# Reviewing minibinder mutations against a DjlA N-terminal domain protein

The target is a bacterial protein annotated as containing a co-chaperone DjlA N-terminal domain. The binder is a 63-residue minibinder with two helices.

Target sequence: MYALRLEPEFINNLTPEGRRWLARAVVNMINIDGKLDPNEMPYMHDAVILIDEMERTELLENAQKRKYMDLPNLTTDRKYVGELLYYFASIVAADSKISPSEVEFLKALGAKLGLPEQAVQDALDWTTKYLELQKIRLDSEIELANISPLYQTVESKLHEIDAQRK

Starting binder: QLDKAKKRFITRLLEFNIRKFKEMIELLDEEDDDDDDDDPKIRAIKRKLRKMIELLEDIIEAQ

This is the structural model for those sequences.
Amino acid sequence: MYALRLEPEFINNLTPEGRRWLARAVVNMINIDGKLDPNEMPYMHDAVILIDEMERTELLENAQKRKYMDLPNLTTDRKYVGELLYYFASIVAADSKISPSEVEFLKALGAKLGLPEQAVQDALDWTTKYLELQKIRLDSEIELANISPLYQTVESKLHEIDAQRK
Amino acid sequence: QLDKAKKRFITRLLEFNIRKFKEMIELLDEEDDDDDDDDPKIRAIKRKLRKMIELLEDIIEAQ
């Protein structure tokens, strides 16, 4: 499933505290359902490069052991809280399903960002519309795959790429 | 600030989908050499994909 990745310019504008906060939030997101493999997710790679090497061991250990990291209120990087919110919203929408656990994660995240509940609800409303688009795309990909033996769905292509990374 | 972030991420996601729909159309055009003419199923899929592209472009423009 494709989702947007963090841009280097955005990362470079975060303070070290903001980068640590973001890395912890990514670990907590990955651990929501317990069904994501932290070693195969591009978001985990993004989280690892946000912090220095001495903190990476704890980050990776908590991801692999399915332990939530402590996520404090973010008091720095206030001009980026909207971008942080929509980054996570776009990730939870990327697989065209949004679970009740993902909804609760976004609500808790918004509170840690100091955002009103309406801001989180607006992001959820947007992800609902995006899920509708995703369904139409997936249905069209299945239809195309039935007509053309050369076509690979986005999901099949991503699995093939991940399998070759060794 | 929230509106900017929303527009930026929405635009990126919609542009990704537009690119994928265009790739689907290009694949269908390559397999539709002139001997198959216009298989009605292929025509219907292309029309659906073009309509989706237009819809997504309209959403981006309306932001």

The site is long and mostly helical. At the start, the binder's first helix runs from target E83, Y86 and Y87, past L4, W126 and Y130, to Y151 and V154. Its second helix lies along target L133 to I147.

Nothing here is measured in a lab: every structure and outcome is a computed prediction. Each trial modifies the current lead, initially the starting binder. Mutated residues always belong to the binder, and the partners they touch to the target.

## Trial 1: R8->I, L13->Q, L56->V

Binder R8 forms a salt bridge with target E83, L13 rests against L4, W126 and Y130, and L56 meets L133. These become isoleucine, glutamine and valine, and the predicted grip loosens. No reliable pose emerges. Losing a charge pair and putting an amide among hydrophobic rings are both plausible costs.

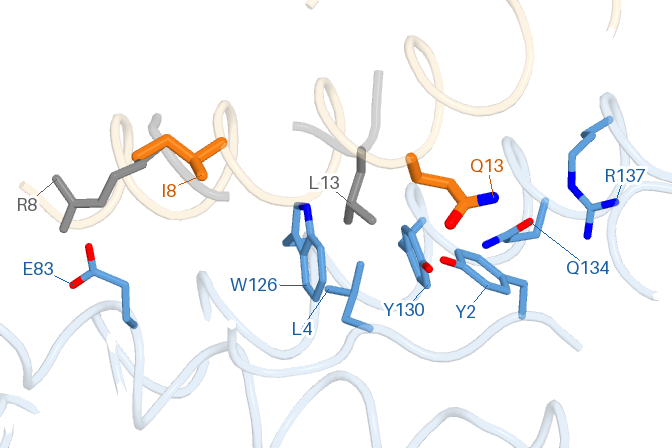
L13->Q and R8->I near target L4, E83, W126 and Y130, with old side chains gray, new ones orange and target residues blue. In every panel, a dashed line is a polar contact in that particular model; the text counts only contacts that most of the models share.

## Trial 2: F9->I, L13->D, K20->L

Binder F9 sits among target L4, E83, Y86 and Y87, L13 lies against L4, W126 and Y130, and K20 touches V154. With isoleucine, aspartate and leucine installed, the binder is expected to be inferior. Its placement is uncertain, but burying aspartate's charge in a hydrophobic patch is a likely penalty.

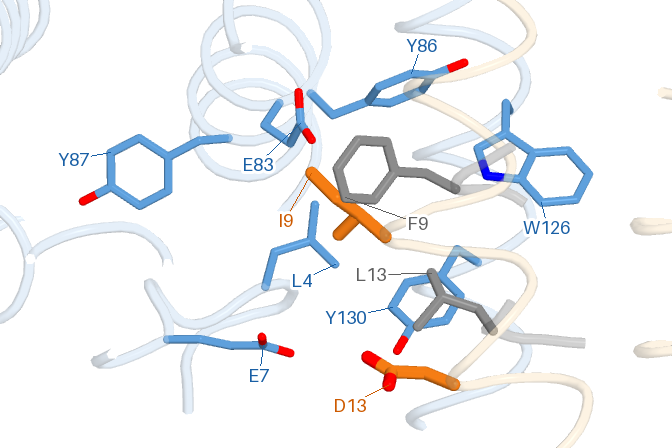
F9->I and L13->D beside target L4, Y86, Y87 and W126.

## Trial 3: L13->Q, F21->W, I45->H

Glutamine again replaces L13, while tryptophan replaces F21, which leans on target R137, and histidine replaces I45, which contacts I147. The predicted outcome is a decline, with no dependable pose. All three variants with a polar residue at 13 fare worse, suggesting a hydrophobic preference, though each carries other mutations.

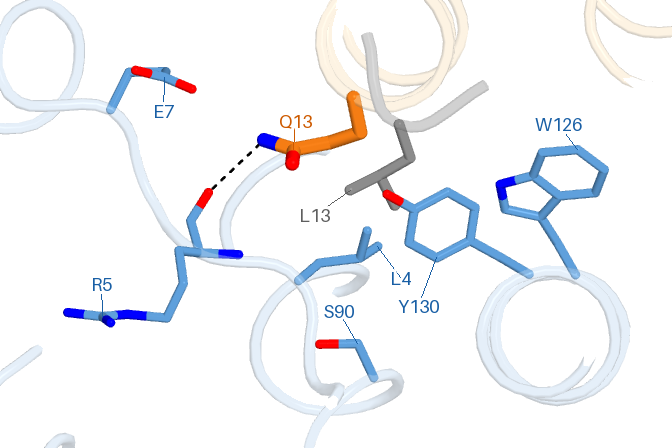
L13->Q with target L4, W126 and Y130.

## Trial 4: R8->V, R12->L, L49->Q

Binder R8 pairs with target E83, R12 pairs with E7 and touches L4, and L49 only grazes S140. Placing valine, leucine and glutamine here shifts modelled binding unfavorably. The complex is unresolved, but removing both arginines probably leaves two target glutamates without their partners.

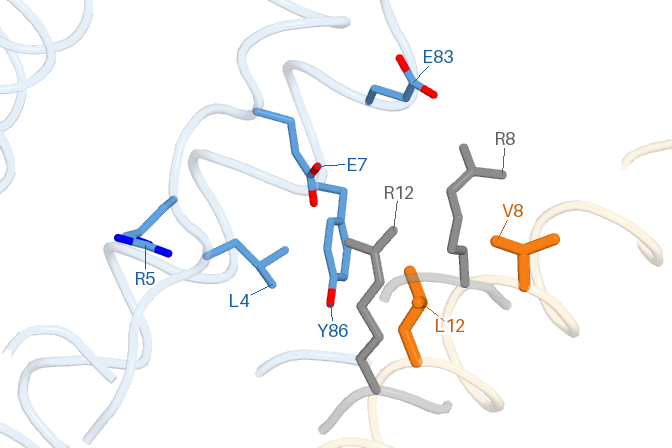
R12->L and R8->V near target L4, E7 and E83.

## Trial 5: K6->G, F9->R, L13->F, K41->N

Binder K6 lies on target Y86 and W126, F9 and L13 cover the patch around L4, and K41 brushes I147. According to the prediction, the quadruple variant binds far better than the current lead, and it takes over.

The pose shifts. G6 makes a backbone hydrogen bond to W126. R9 keeps the L4, Y86 and Y87 contacts, adds W126 and forms a salt bridge with E83. F13 now meets Y130, L133 and Q134, and N41 touches S148. Elsewhere, binder R12 pairs with target E83 and binder K20 with target D162.

Arginine plausibly suits position 9 because its long stem can lie against rings while its tip reaches polar groups. No single mutation can claim the gain, however.

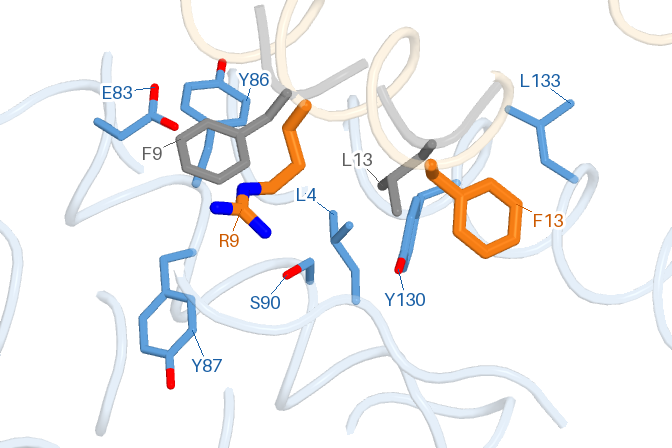
F9->R and L13->F among target E83, Y86, Y87, Y130 and L133.

## Trial 6: F16->V, F21->H

Binder F16 rests on target Y2, and F21 on R137. Changing them to valine and histidine sharply loosens the predicted grip and leaves no trustworthy pose. Valine may be too short to reach Y2, and its branching near the backbone suits a helix poorly. Histidine could also contribute.

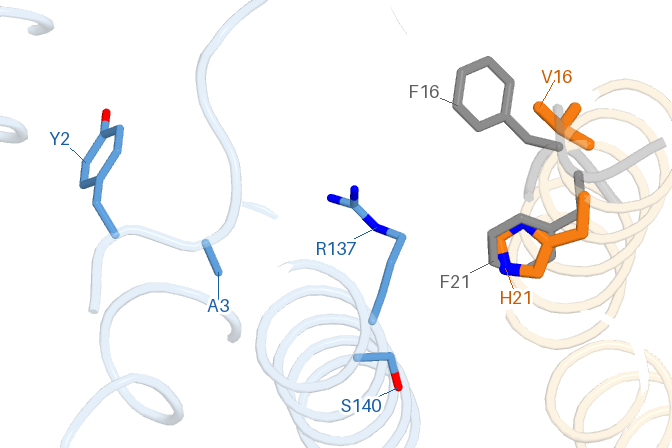
F16->V and F21->H near target Y2 and R137.

## Trial 7: G6->N, F16->I, E23->S, I45->F

Binder G6 hydrogen-bonds to target W126, and F16 touches Y2. E23 contacts L158 and pairs with R165, though it sits near the like-charged D162, while I45 meets L144, I147 and Y151. With all four mutations installed, the binder is expected to be much inferior.

No settled pose is available. Position 16 again loses its ring, serine gives up a salt bridge, and phenylalanine may crowd the space at 45.

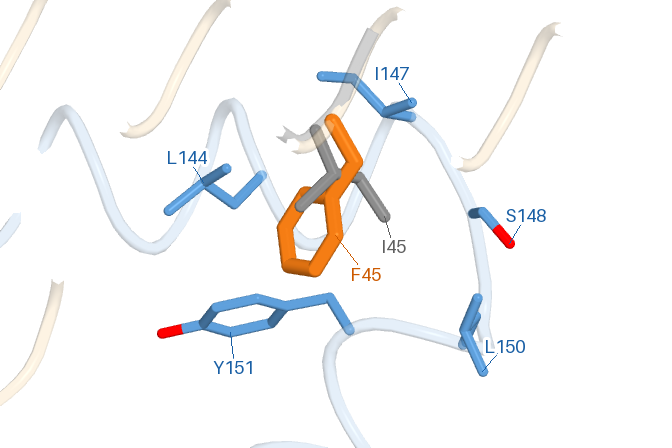
I45->F, laid onto the earlier design's pose, beside target L144, I147 and Y151.

## Trial 8: I10->M, F16->H, I45->M

Binder I10 contacts target W126, K129 and L133, F16 contacts Y2, and I45 contacts L144, I147 and Y151. They become methionine, histidine and methionine. The predicted outcome is an improvement, and this variant becomes the current lead.

Both methionines keep the old partners, with M10 adding Y130 and M45 adding S148 and L150. H16 stays on Y2. Binder R9 and R12 gain hydrogen bonds to the backbone of target L4 and R5, respectively, although R12 releases E83. Flexible, unbranched side chains may fit these uneven surfaces better, while histidine preserves a flat ring at 16.

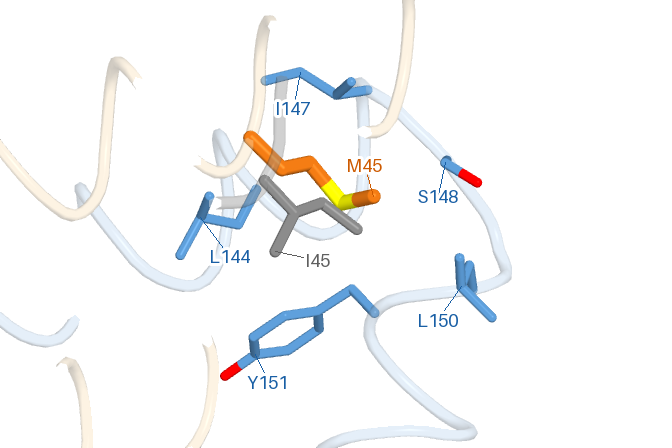
I45->M among target L144, I147, S148, L150 and Y151.

## Trial 9: R9->I, R12->W, E31->Y

Binder R9 hydrogen-bonds to target S90 and the L4 backbone, R12 engages E7 and the R5 backbone, and E31 pairs with K157. Isoleucine, tryptophan and tyrosine in their places shift predicted binding unfavorably.

I9 retains the aromatic neighbors but loses L4, W12 lies against target E7 and F10, and Y31 keeps only L150. The hydrogen bonds and salt bridges of all three positions disappear, and the new packing apparently fails to compensate.

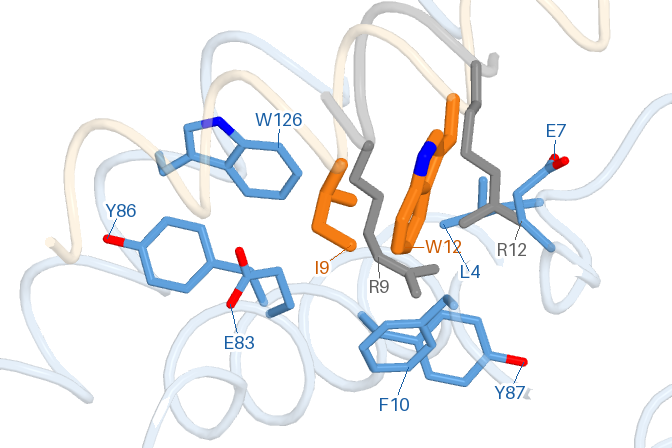
R9->I and R12->W near target L4, E7, F10, Y86 and Y87.

## Trial 10: G6->K, N17->M, M24->L

Binder G6 bonds to target W126 through its backbone, N17 touches R137, and M24 spans Y151, V154, E155 and L158. According to the prediction, the lysine, methionine and leucine variant binds about as well as the current lead, which stays.

K6 keeps the backbone bond and adds packing on Y86 and W126, so that bond does not require glycine. M17 still meets R137, and L24 retains V154 and L158, perhaps the contacts that matter most there.

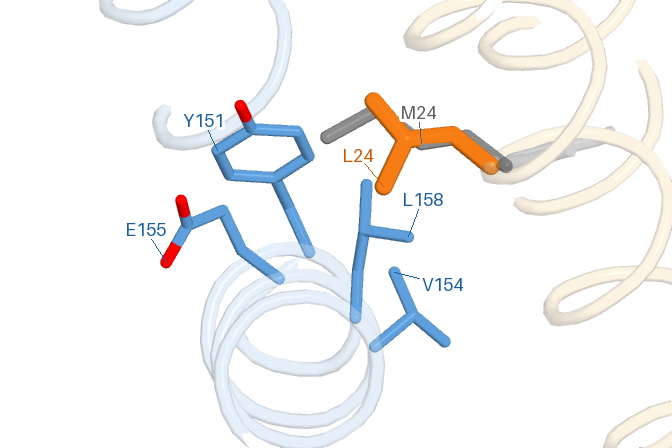
M24->L facing target Y151, V154, E155 and L158.

## Trial 11: L2->W, M24->V, M45->F

Binder L2 touches target L115, M24 lies on the helix bearing V154, and M45 fits between L144 and Y151. Switching to tryptophan, valine and phenylalanine greatly weakens the modelled grip. Without a credible pose the cause is open: either new ring could be too bulky, or valine too short.

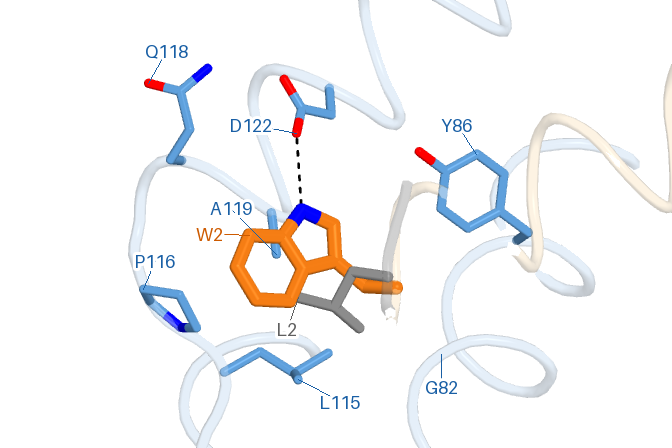
L2->W near target G82, Y86, L115 and A119.

## Trial 12: R9->E, L14->D

Binder R9 is surrounded by target L4, Y86, Y87, S90 and W126, whereas L14 hardly reaches L133. With two acidic residues installed, the binder is expected to be far inferior, and it finds no clear placement. Glutamate cannot donate arginine's hydrogen bonds and may repel target E83. Aspartate at 14 might also destabilize the binder's own fold.

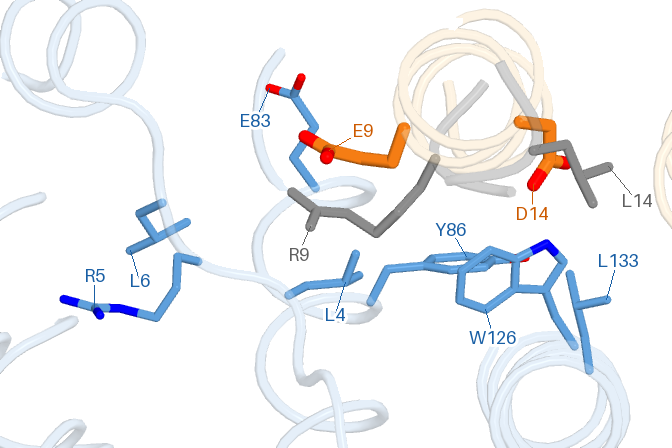
R9->E and L14->D near target L4, E83, W126 and L133.

## Trial 13: K48->I, L56->F

Binder K48 touches target S140, E143 and L144 and forms a salt bridge with E143, while L56 has no steady partner. They change to isoleucine and phenylalanine. The predicted outcome is an improvement, making this the current lead.

I48 lies against E143 and L144, F56 only skims L133 and R137, and binder I59 gains target L133. The salt bridge is evidently dispensable here. Better packing between the binder's helices is possible, but the contacts do not clearly explain the gain.

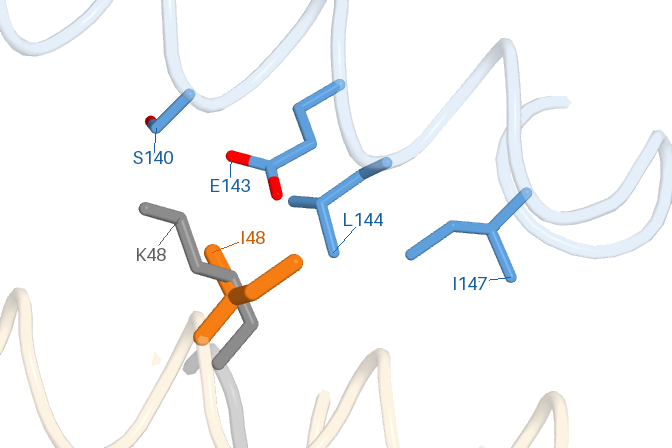
K48->I beside target S140, E143, L144 and I147.

## Trial 14: K20->R, M24->L, M52->L

Binder K20 now pairs with target E141 and E155, M24 covers the V154 patch, and M52 touches I136 and S140. Arginine and two leucines leave predicted binding about where it was, and the current lead stands.

R20 keeps both salt bridges but approaches the positive R137. L24 holds V154 and L158. L52 loses I136, which binder L55 picks up, so the small changes may cancel.

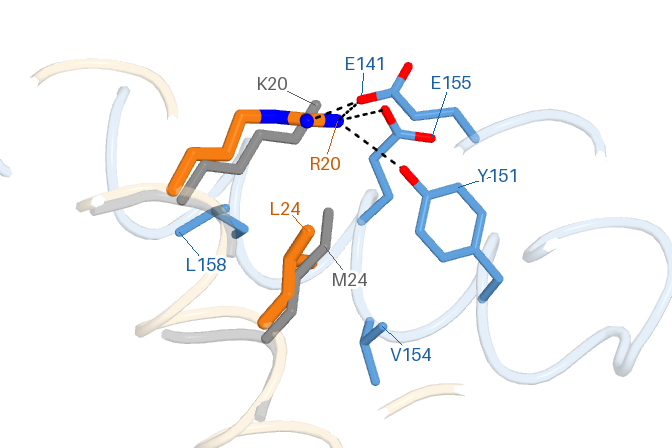
K20->R and M24->L near target E141, V154, E155 and L158.

## Trial 15: F21->Y, M52->L

Binder F21 makes only glancing contact with target R137, and M52 lies on I136 and S140. According to the prediction, this variant binds much like the current lead, which is retained.

Y21 adds a hydrogen bond to E141, and binder L55 again covers I136 for the shorter L52. The new bond may bring little because it replaces bonds to water.

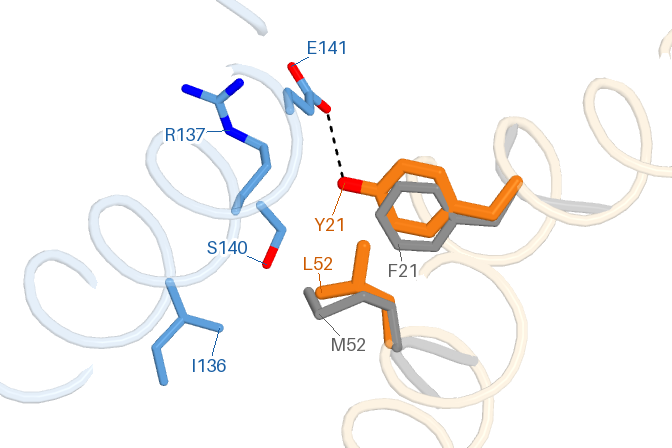
M52->L and F21->Y near target I136, R137, S140 and E141.

## Trial 16: R9->W, N17->M, M24->L, N41->Q

Binder R9 occupies the pocket by target L4 and Y87, N17 touches R137, M24 covers the V154 patch, and N41 meets I147. After all four changes, the predicted grip is essentially unchanged, so none is kept.

W9 contacts L4, L6, Y86, Y87 and W126 and hydrogen-bonds to E83. M17 and L24 preserve their partners, and Q41 bonds to the I147 backbone. Position 9 thus seems to need reach, and perhaps a hydrogen-bond donor, more than positive charge.

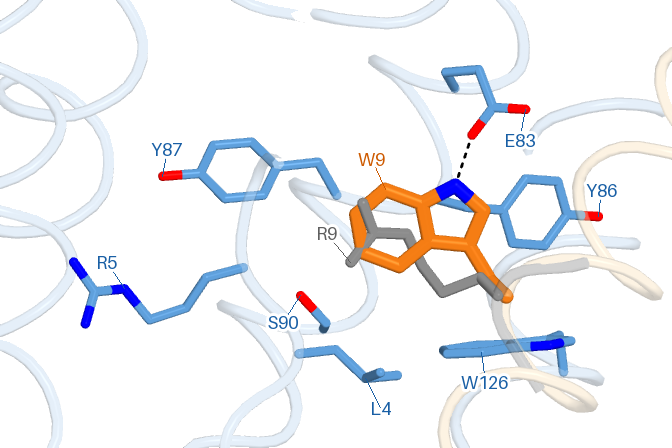
R9->W among target L4, E83, Y86, Y87 and W126.

## Trial 17: K20->R, M24->L

Binder K20 bridges target E141 and E155, and M24 contacts Y151, V154, E155 and L158. With arginine and leucine installed, the binder is expected to be roughly equivalent, and the current lead remains. R20 preserves both salt bridges and L24 keeps V154 and L158, which probably explains the tolerance.

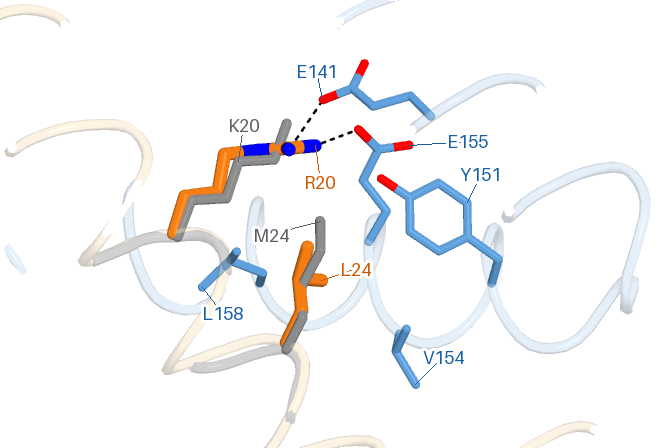
M24->L and K20->R with target E141, Y151, V154, E155 and L158.

## The resulting design and what the target wants

The best design comes from trial 13 and carries K6->G, F9->R, I10->M, L13->F, F16->H, K41->N, I45->M, K48->I and L56->F. It is predicted to bind far better than the starting binder, with a confidently modelled interface.

Final binder: QLDKAGKRRMTRFLEHNIRKFKEMIELLDEEDDDDDDDDPNIRAMKRILRKMIELFEDIIEAQ

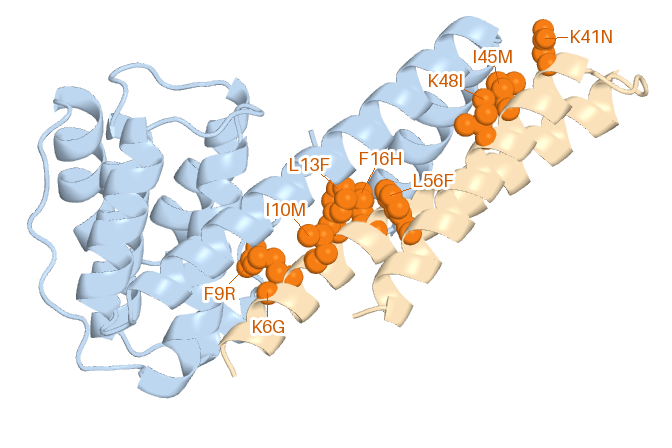
The whole final complex, with the target pale blue, the binder pale orange and side chains that differ from the start as orange spheres.

The predictions favor a first helix anchored around target L4, Y86, Y87, W126 and Y130. Binder position 9 suits a large hydrogen-bond donor such as arginine or tryptophan, 10 a flexible hydrophobe, 13 a bulky hydrophobe, and 16 a ring against target Y2.

They also favor keeping the charge pairs: binder R8 and R12 with target E83 and E7, lysine or arginine at 20 with E141 and E155, and binder E23 and E31 with target R165 and K157. Farther along, methionine or leucine at 24 covers target V154 and L158, while M45 and I48 on the second helix cover target L144 and its neighbors.

Variants predicted to bind worse carry polar residues at 13, isoleucine or glutamate at 9, hydrophobes at 8 or 12, valine or isoleucine at 16, or rings at 45. These are the choices to avoid, with the caution that none is tested alone.